How does a nanobody grip a surface where aromatic rings lie among glycines, which offer little but backbone? That is the problem at this site on a Barwin-related endoglucanase from Cordycipitaceae. All structures and outcomes here are computed rather than measured, so real binding may differ.

Target: MHFTVFAVFAAAVVHAGHATYFEPNGNAGACGWDISNDVWAVALPPQAWDNGAHCGKGIKIKSNGKTLDGYIADLCAEGCASDQVDLTRGFFQQFSPLSAGKIVVDWSY

Starting nanobody: QLQLVESGGGLVQAGGSMRLSCAASRNIDDYAMGWHRQAPGKQRELVAKIIGEFTEYADSVKGRFTISRDNTKNTVYLQMNSLKVEDTAVYYCAAVEYGSRETYWGQGTQVTVSS

A model of the two together, with the target as the first chain:
């Protein structure tokens, strides 16, 4: 008996929101390891944290037609809106000068 | 308790290559893994780190060293090419479980690069 499994590709959930930046300065984030300012790491808002289930996983950040992959390393426990991510300084700089402070992004796992 | 055992160290001529291995006593899927080194009289420093598929390197080793992992073998590797005398150090494997701040260390393996 042959059983054919059709893969149903659900559209990825895209979060429309904002990105800010932070400087971990080599300190450990909520995922446990030390984070340099230069890596492409992301802190999730509390609504997306899911008890750390996303730690070490990839995340796509899109702004102004540019899409780049980073990885989840931290929790933005305070100050992040539900659709906001916090990027390391080095990752934010790939999209915008730091002087912008906050930029519009789409993000997805 | 996670245990880490390094191997592959030894004596090598400058310009040569060497591959270090770090065997973990259990599955490492949910660990950030890394290599650090400590030269005589110096502080231990990060050499390379691997988190899922993402890698980070110290500036002094970029382009010469490659970190990789094989989770099916619970093993992390450090491929070291174009070795220099200043790469002489004890090399330590390190692991941090996702969501934990505790670092597990191996006992180290000596790498000696002669001119």
């Amino acid at each position: 008996m042959h059983f054919t499994v059709f893969a149903v590709f659900a559209a990825a959930v895209v979060h429309a929101g904002h990105a800010t930046y932070f400087e971990p300065n080599g300190n450990a984030g909520a995922c446990g390891w030390d984070i340099s300012n230069d890596v492409w790491a992301v802190a999730l808002p509390p609504q997306a944290w899911d008890n750390g289930a996303h730690c070490g996983k990839g995340i796509k950040i899109k702004s102004n037609g540019k899409t780049l992959d980073g990885y989840i390393a931290d929790l933005c426990a305070e100050g992040c809106a539900s659709d906001q991510v916090d990027l390391t300084r080095g990752f934010f700089q790939q999209f915008s000068p730091l002087s912008a402070g906050k930029i519009v992004v789409d993000w997805s796992y | 308790q996670l245990q880490l055992v390094e191997s592959g160290g030894g004596l090598v001529q400058a310009g040569g290559s060497m591959r270090l291995s770090c065997a973990a006593s259990r599955n490492i899927d949910d660990y950030a893994m890394g290599w650090h080194r400590q030269a005589p009289g110096k502080q231990r420093e990060l050499v390379a780190k691997i988190i899922g598929e993402f890698t980070e390197y110290a500036d002094s080793v970029k382009g010469r060293f490659t970190i990789s992992r094989d989770n099916t073998k619970n093993t992390v590797y450090l491929q070291m090419n174009s070795l220099k005398v200043e790469d002489t150090a004890v090399y330590y494997c390190a692991a941090v479980e996702y969501g934990s701040r505790e670092t597990y260390w191996g006992q180290g393996t000596q790498v000696t690069v002669s001119s």

Numbering is sequential along each chain, not an antibody scheme, and residues are the nanobody's unless marked as the target's. Each mutant is made from the template, the best design so far.

Q: What does R101V do in CDR3?

A: R101 rests against target A28. Valine is predicted to impair binding severely, so the template stands. No reliable complex emerges; branching close to the backbone may distort the loop.

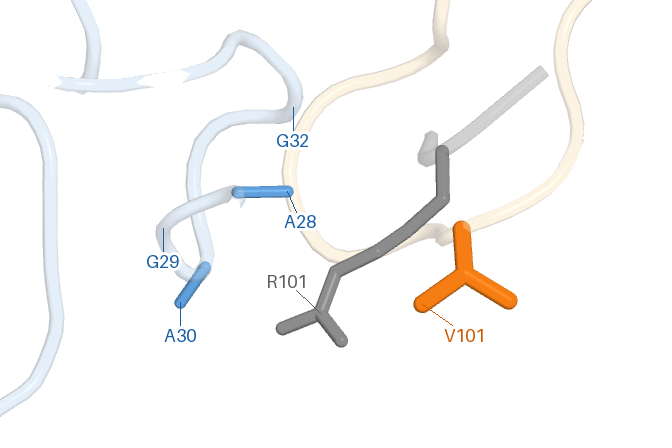
R101V near target A28 and G32, with the old side chain gray, the new orange and target residues blue. These views use one predicted model apiece and draw its polar contacts as dashes; the discussion ignores those that don't recur across predictions.

Q: How do A32F, I51L and E97F fare together?

A: A32 in CDR1 touches target W33, I51 in CDR2 touches target W33 and Y71, and E97 in CDR3 grazes target C31. The trio is predicted to impair binding greatly and is dropped. Its placement is uncertain, possibly because F32 crowds the tryptophan.

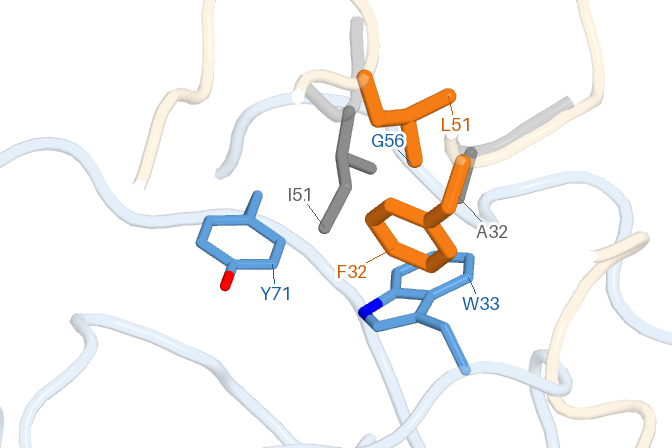
I51L and A32F overlaid on the template's pose, near target W33 and Y71.

Q: What about E97F, Y98V and G99M in CDR3?

A: E97 grazes target C31, Y98 contacts target W33, C55 and G56, and G99 shares a backbone hydrogen bond with target C31. Predicted binding is badly impaired, leaving the template unchanged. No dependable arrangement appears, and no single substitution can be blamed.

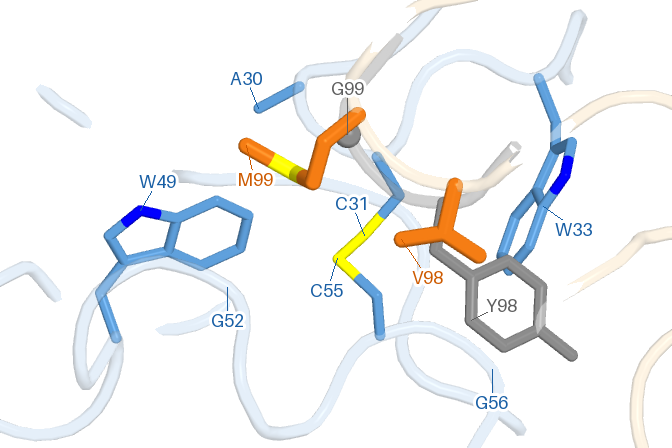
Y98V and G99M near target C31, W33 and C55.

Q: What follows from S100E, R101K and E102D?

A: In CDR3, S100 brushes target C31 and G32, R101 meets target A28, and E102 has no lasting contact. This mutant is predicted to impair binding sharply and is discarded. It finds no settled position, which those sparse contacts do not explain.

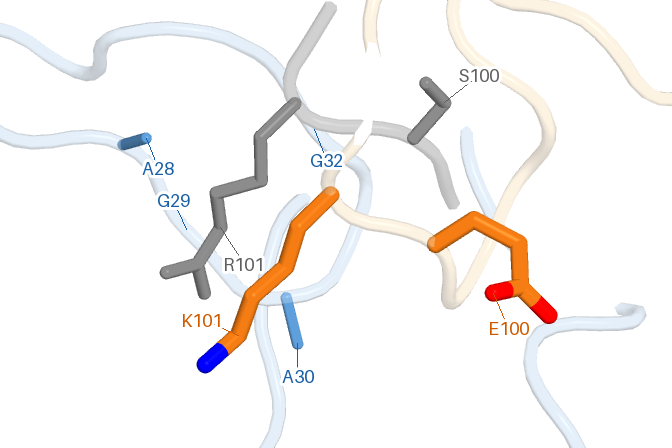
R101K and S100E near target A28 and G32.

Q: And R101T alone?

A: Threonine replaces the arginine lying against target A28. It is predicted to impair binding severely, so R101 stays. The complex is uncertain; threonine branches like valine, suggesting that this shape suits the loop poorly whether polar or not.

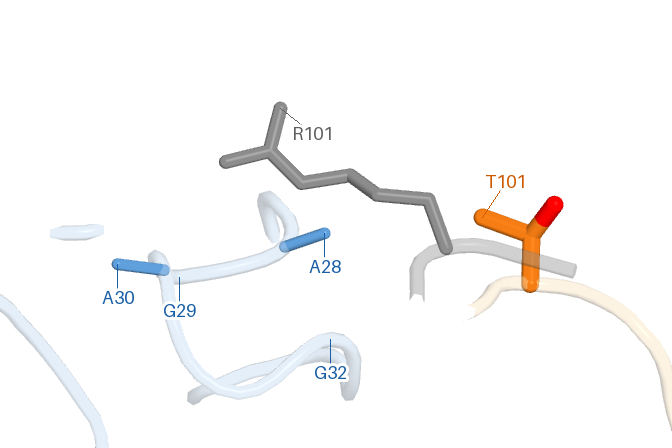
R101T near target A28 and G32.

Q: What does I51V do in CDR2?

A: I51 lies against target W33 and Y71. Removing one carbon is predicted to improve binding, and this mutant becomes the template. V51 keeps both contacts, while F54 reaches target D69, E56 hydrogen-bonds to target S36, and V96 meets target W33. The smaller side chain probably lets its neighbours settle closer.

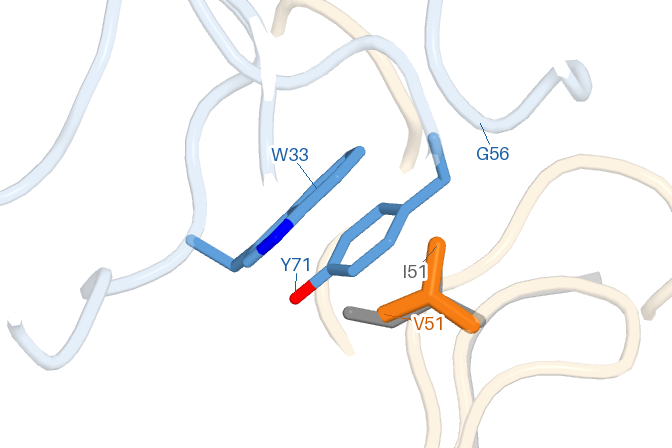
I51V near target W33 and Y71.

Q: How do A32L, E56L and S100H fare?

A: A32 touches target W33, E56 in CDR2 bonds to target S36 and touches target V39, and S100 skims target C31 and G32. Together they are predicted to impair binding greatly, and none is kept. No clear pose results; crowding at 32 or leucine's inability to supply E56's hydrogen bond could contribute.

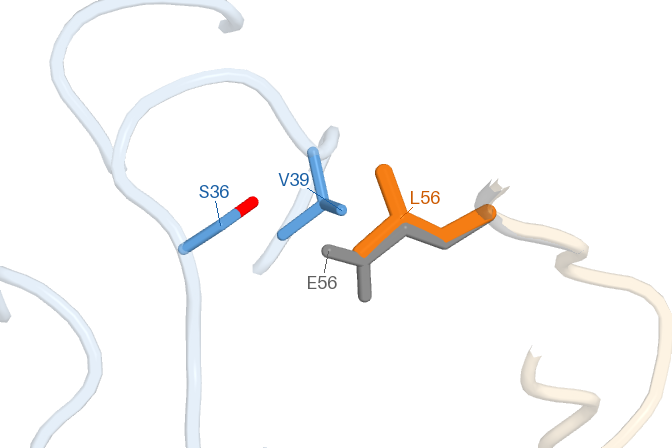
E56L overlaid on the template's pose, near target S36 and V39.

Q: What about A32F, V96Q and Y98K?

A: All three original residues contact target W33; V96 also meets target G32, and Y98 target C55 and G56. Modelled binding is severely impaired, so the template holds. With no trustworthy complex, one can only suspect that bulk and polarity disrupt the tryptophan's nonpolar surroundings.

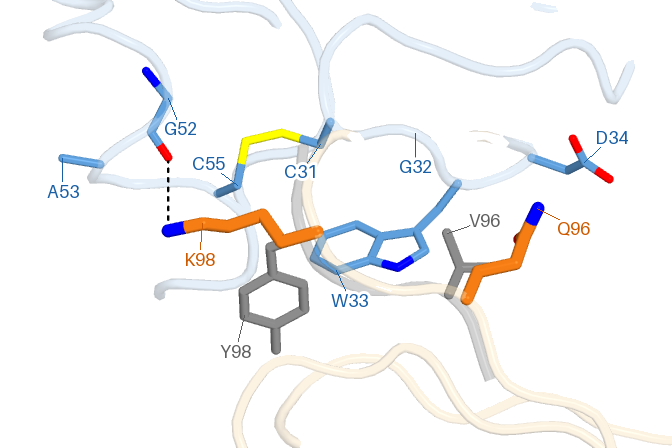
Y98K and V96Q near target G32, W33 and C55.

Q: What follows from Y98I, G99L and R101G?

A: Y98 covers target W33, C55 and G56, G99 bonds to target C31, and R101 now only brushes target G32. The combination is predicted to improve binding and becomes the template. L99 keeps the backbone bond and adds contacts with target W49 and G52, while I98 retains target W33 and C55 but loses G56. V51, F54 and V96 lose target Y71, D69 and G32, respectively. Leucine's new nonpolar contact may outweigh these losses, though the substitutions are not separated here.

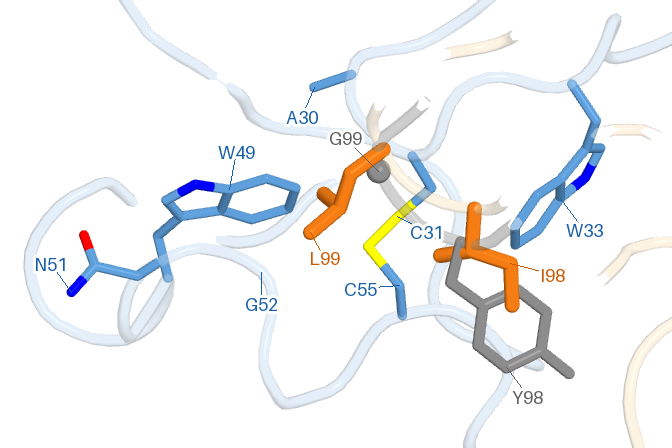
G99L and Y98I near target C31, W33, W49 and G52.

Q: What does A32V do alone?

A: A32 sits against target W33. Valine is predicted to impair binding greatly, so alanine remains. The nanobody has no reliable placement, suggesting room for little more than a methyl group beside the ring.

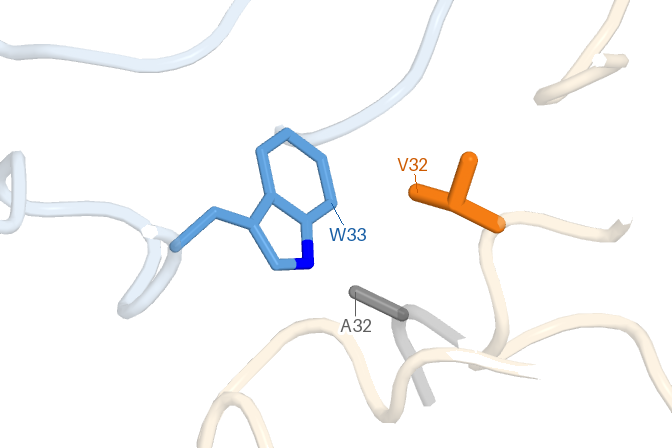
A32V beside target W33.

Q: And E97L?

A: E97 makes only glancing contact with target C31. The substitution is predicted to impair binding sharply and is dropped. The complex becomes uncertain, for reasons the contacts do not reveal.

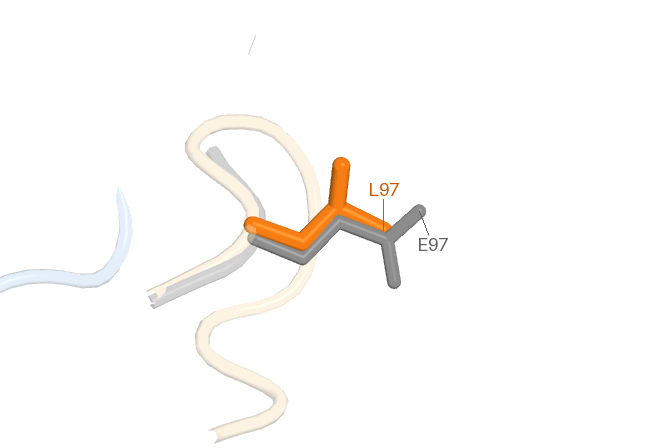
E97L overlaid on the template's pose, with no target residue close enough to draw.

Q: How does F54W fare in CDR2?

A: F54 lies across target G58, G70 and Y71, all in strands. With tryptophan, predicted binding is badly impaired, and F54 stays. No convincing pose remains; the glycines may form a shelf that fits a single ring better than a fused pair.

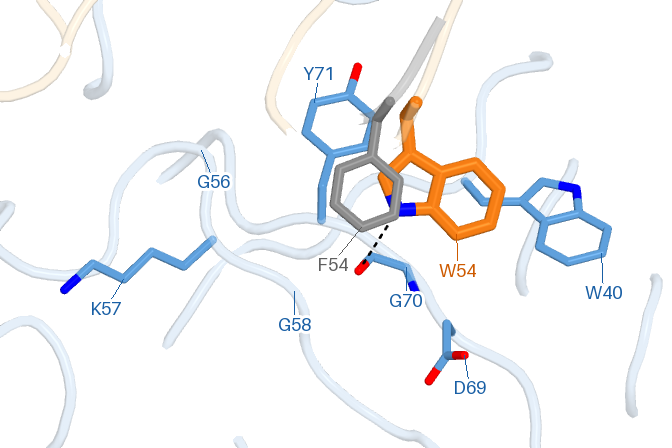
F54W near target G58, G70 and Y71.

Q: What about V51F?

A: V51 currently touches target W33. Phenylalanine is predicted to impair binding severely, so valine is retained. Its contacts cannot be assigned, but crowding would fit the earlier preference for valine over isoleucine.

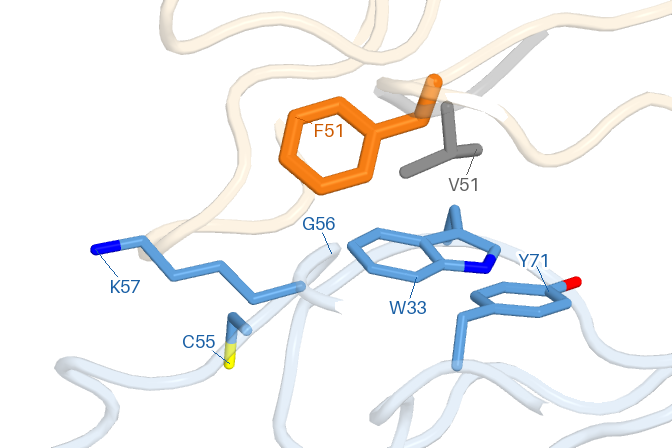
V51F overlaid on the template's pose, near target W33 and Y71.

Q: What does E56H do?

A: In this template, E56 leans on target V39. Histidine is predicted to impair binding greatly and is rejected. No firm arrangement emerges. Perhaps a flexible carboxylate suits the region by target S36, something neither histidine nor leucine offers.

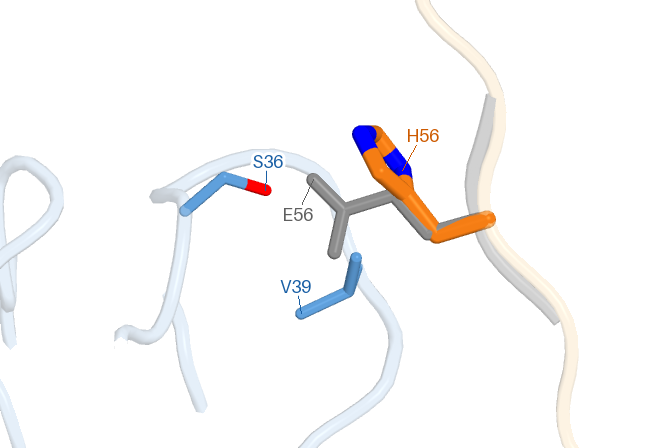
E56H overlaid on the template's pose, near target S36 and V39.

Q: How do K49Y, G52L and G101N fare together?

A: In CDR2, K49 hydrogen-bonds to the backbone of target D34 and G52 skims target G56; G101 brushes target G32. Expected binding is heavily impaired, leaving the template in place. The pose is unresolved, and losing lysine's bond is only one possible cause.

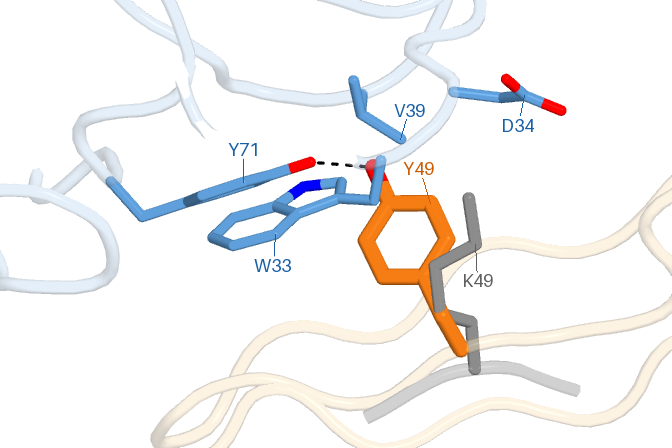
K49Y near target W33, D34 and V39.

Q: What follows from L99F?

A: L99 bonds through its backbone to target C31 and touches target W49 and G52. The mutant is predicted to impair binding severely and is set aside. It lacks a reliable pose; a rigid ring may not fit where leucine does.

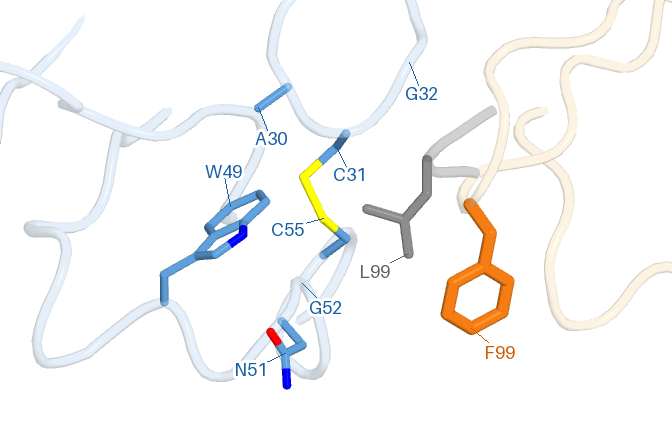
L99F overlaid on the template's pose, near target C31, W49 and G52.

Q: And L99H?

A: Histidine replaces the same leucine, next to target C31, W49 and G52. It too is predicted to impair binding greatly, so L99 stays. Placement is again uncertain, and a polar ring plausibly matches this spot in neither shape nor chemistry.

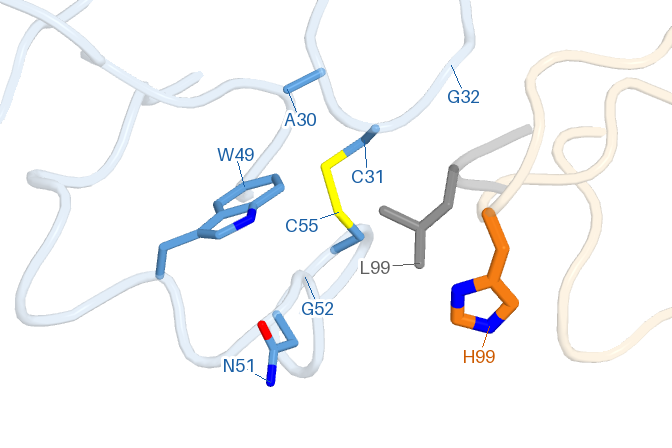
L99H overlaid on the template's pose, near target C31, W49 and G52.

Q: What about I98F?

A: I98 contacts target W33 and C55. Phenylalanine is predicted to improve binding and joins the template. F98 keeps both contacts and reaches target G56, as tyrosine does in the starting design, while V51 regains target Y71 and F54 regains target D69. A flat ring probably covers this patch more fully.

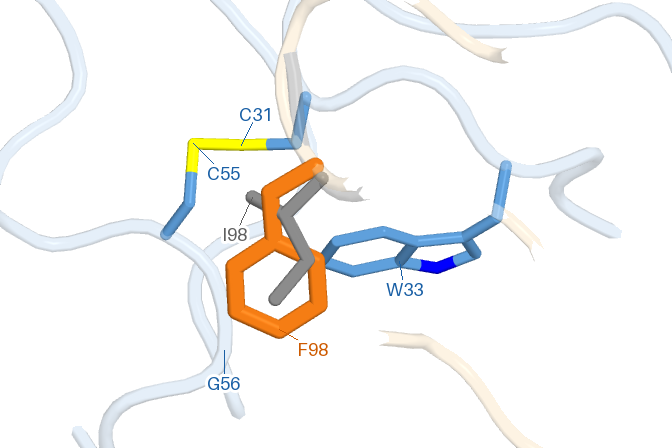
I98F near target W33, C55 and G56.

Q: What does L99A do?

A: L99 now touches target W49 and still bonds to target C31. Alanine is predicted to impair binding sharply, so leucine is kept. The backbone bond survives but the tryptophan contact disappears, suggesting that leucine's reach matters in its own right.

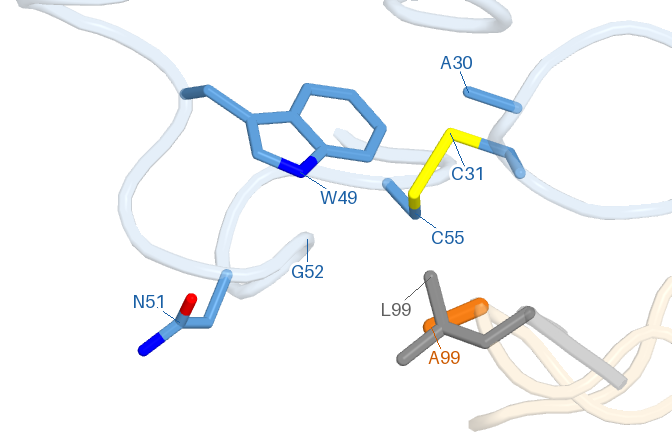
L99A near target C31 and W49.

The best design overall carries I51V, Y98F, G99L and R101G, which together are predicted to improve binding greatly over the start, with a confidently modelled interface.

Final nanobody: QLQLVESGGGLVQAGGSMRLSCAASRNIDDYAMGWHRQAPGKQRELVAKIVGEFTEYADSVKGRFTISRDNTKNTVYLQMNSLKVEDTAVYYCAAVEFLSGETYWGQGTQVTVSS

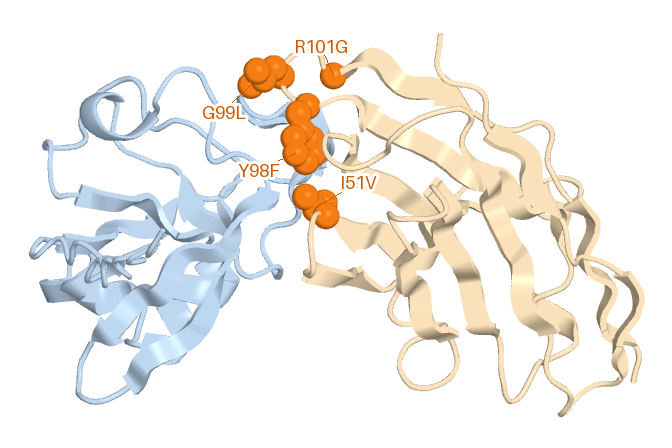
The final complex, with the target pale blue, the nanobody pale orange and side chains that differ from the start as orange spheres.

The predictions favor a closely fitted nonpolar surround for target W33: tiny A32, compact V51 and V96, and aromatic F98. They also favor a single ring at 54 over target G58, G70 and Y71, and leucine at 99, which reaches target W49 while its backbone pairs with target C31. Polar side chains complete the interface, with K49 bonding to the backbone of target D34 and E56 to target S36.

They disfavor extra bulk at 32, 51 and 54, rings or alanine at 99, histidine at 56, and valine or threonine at 101. They also favor keeping E97, a reminder that a residue with little target contact is not necessarily free to change.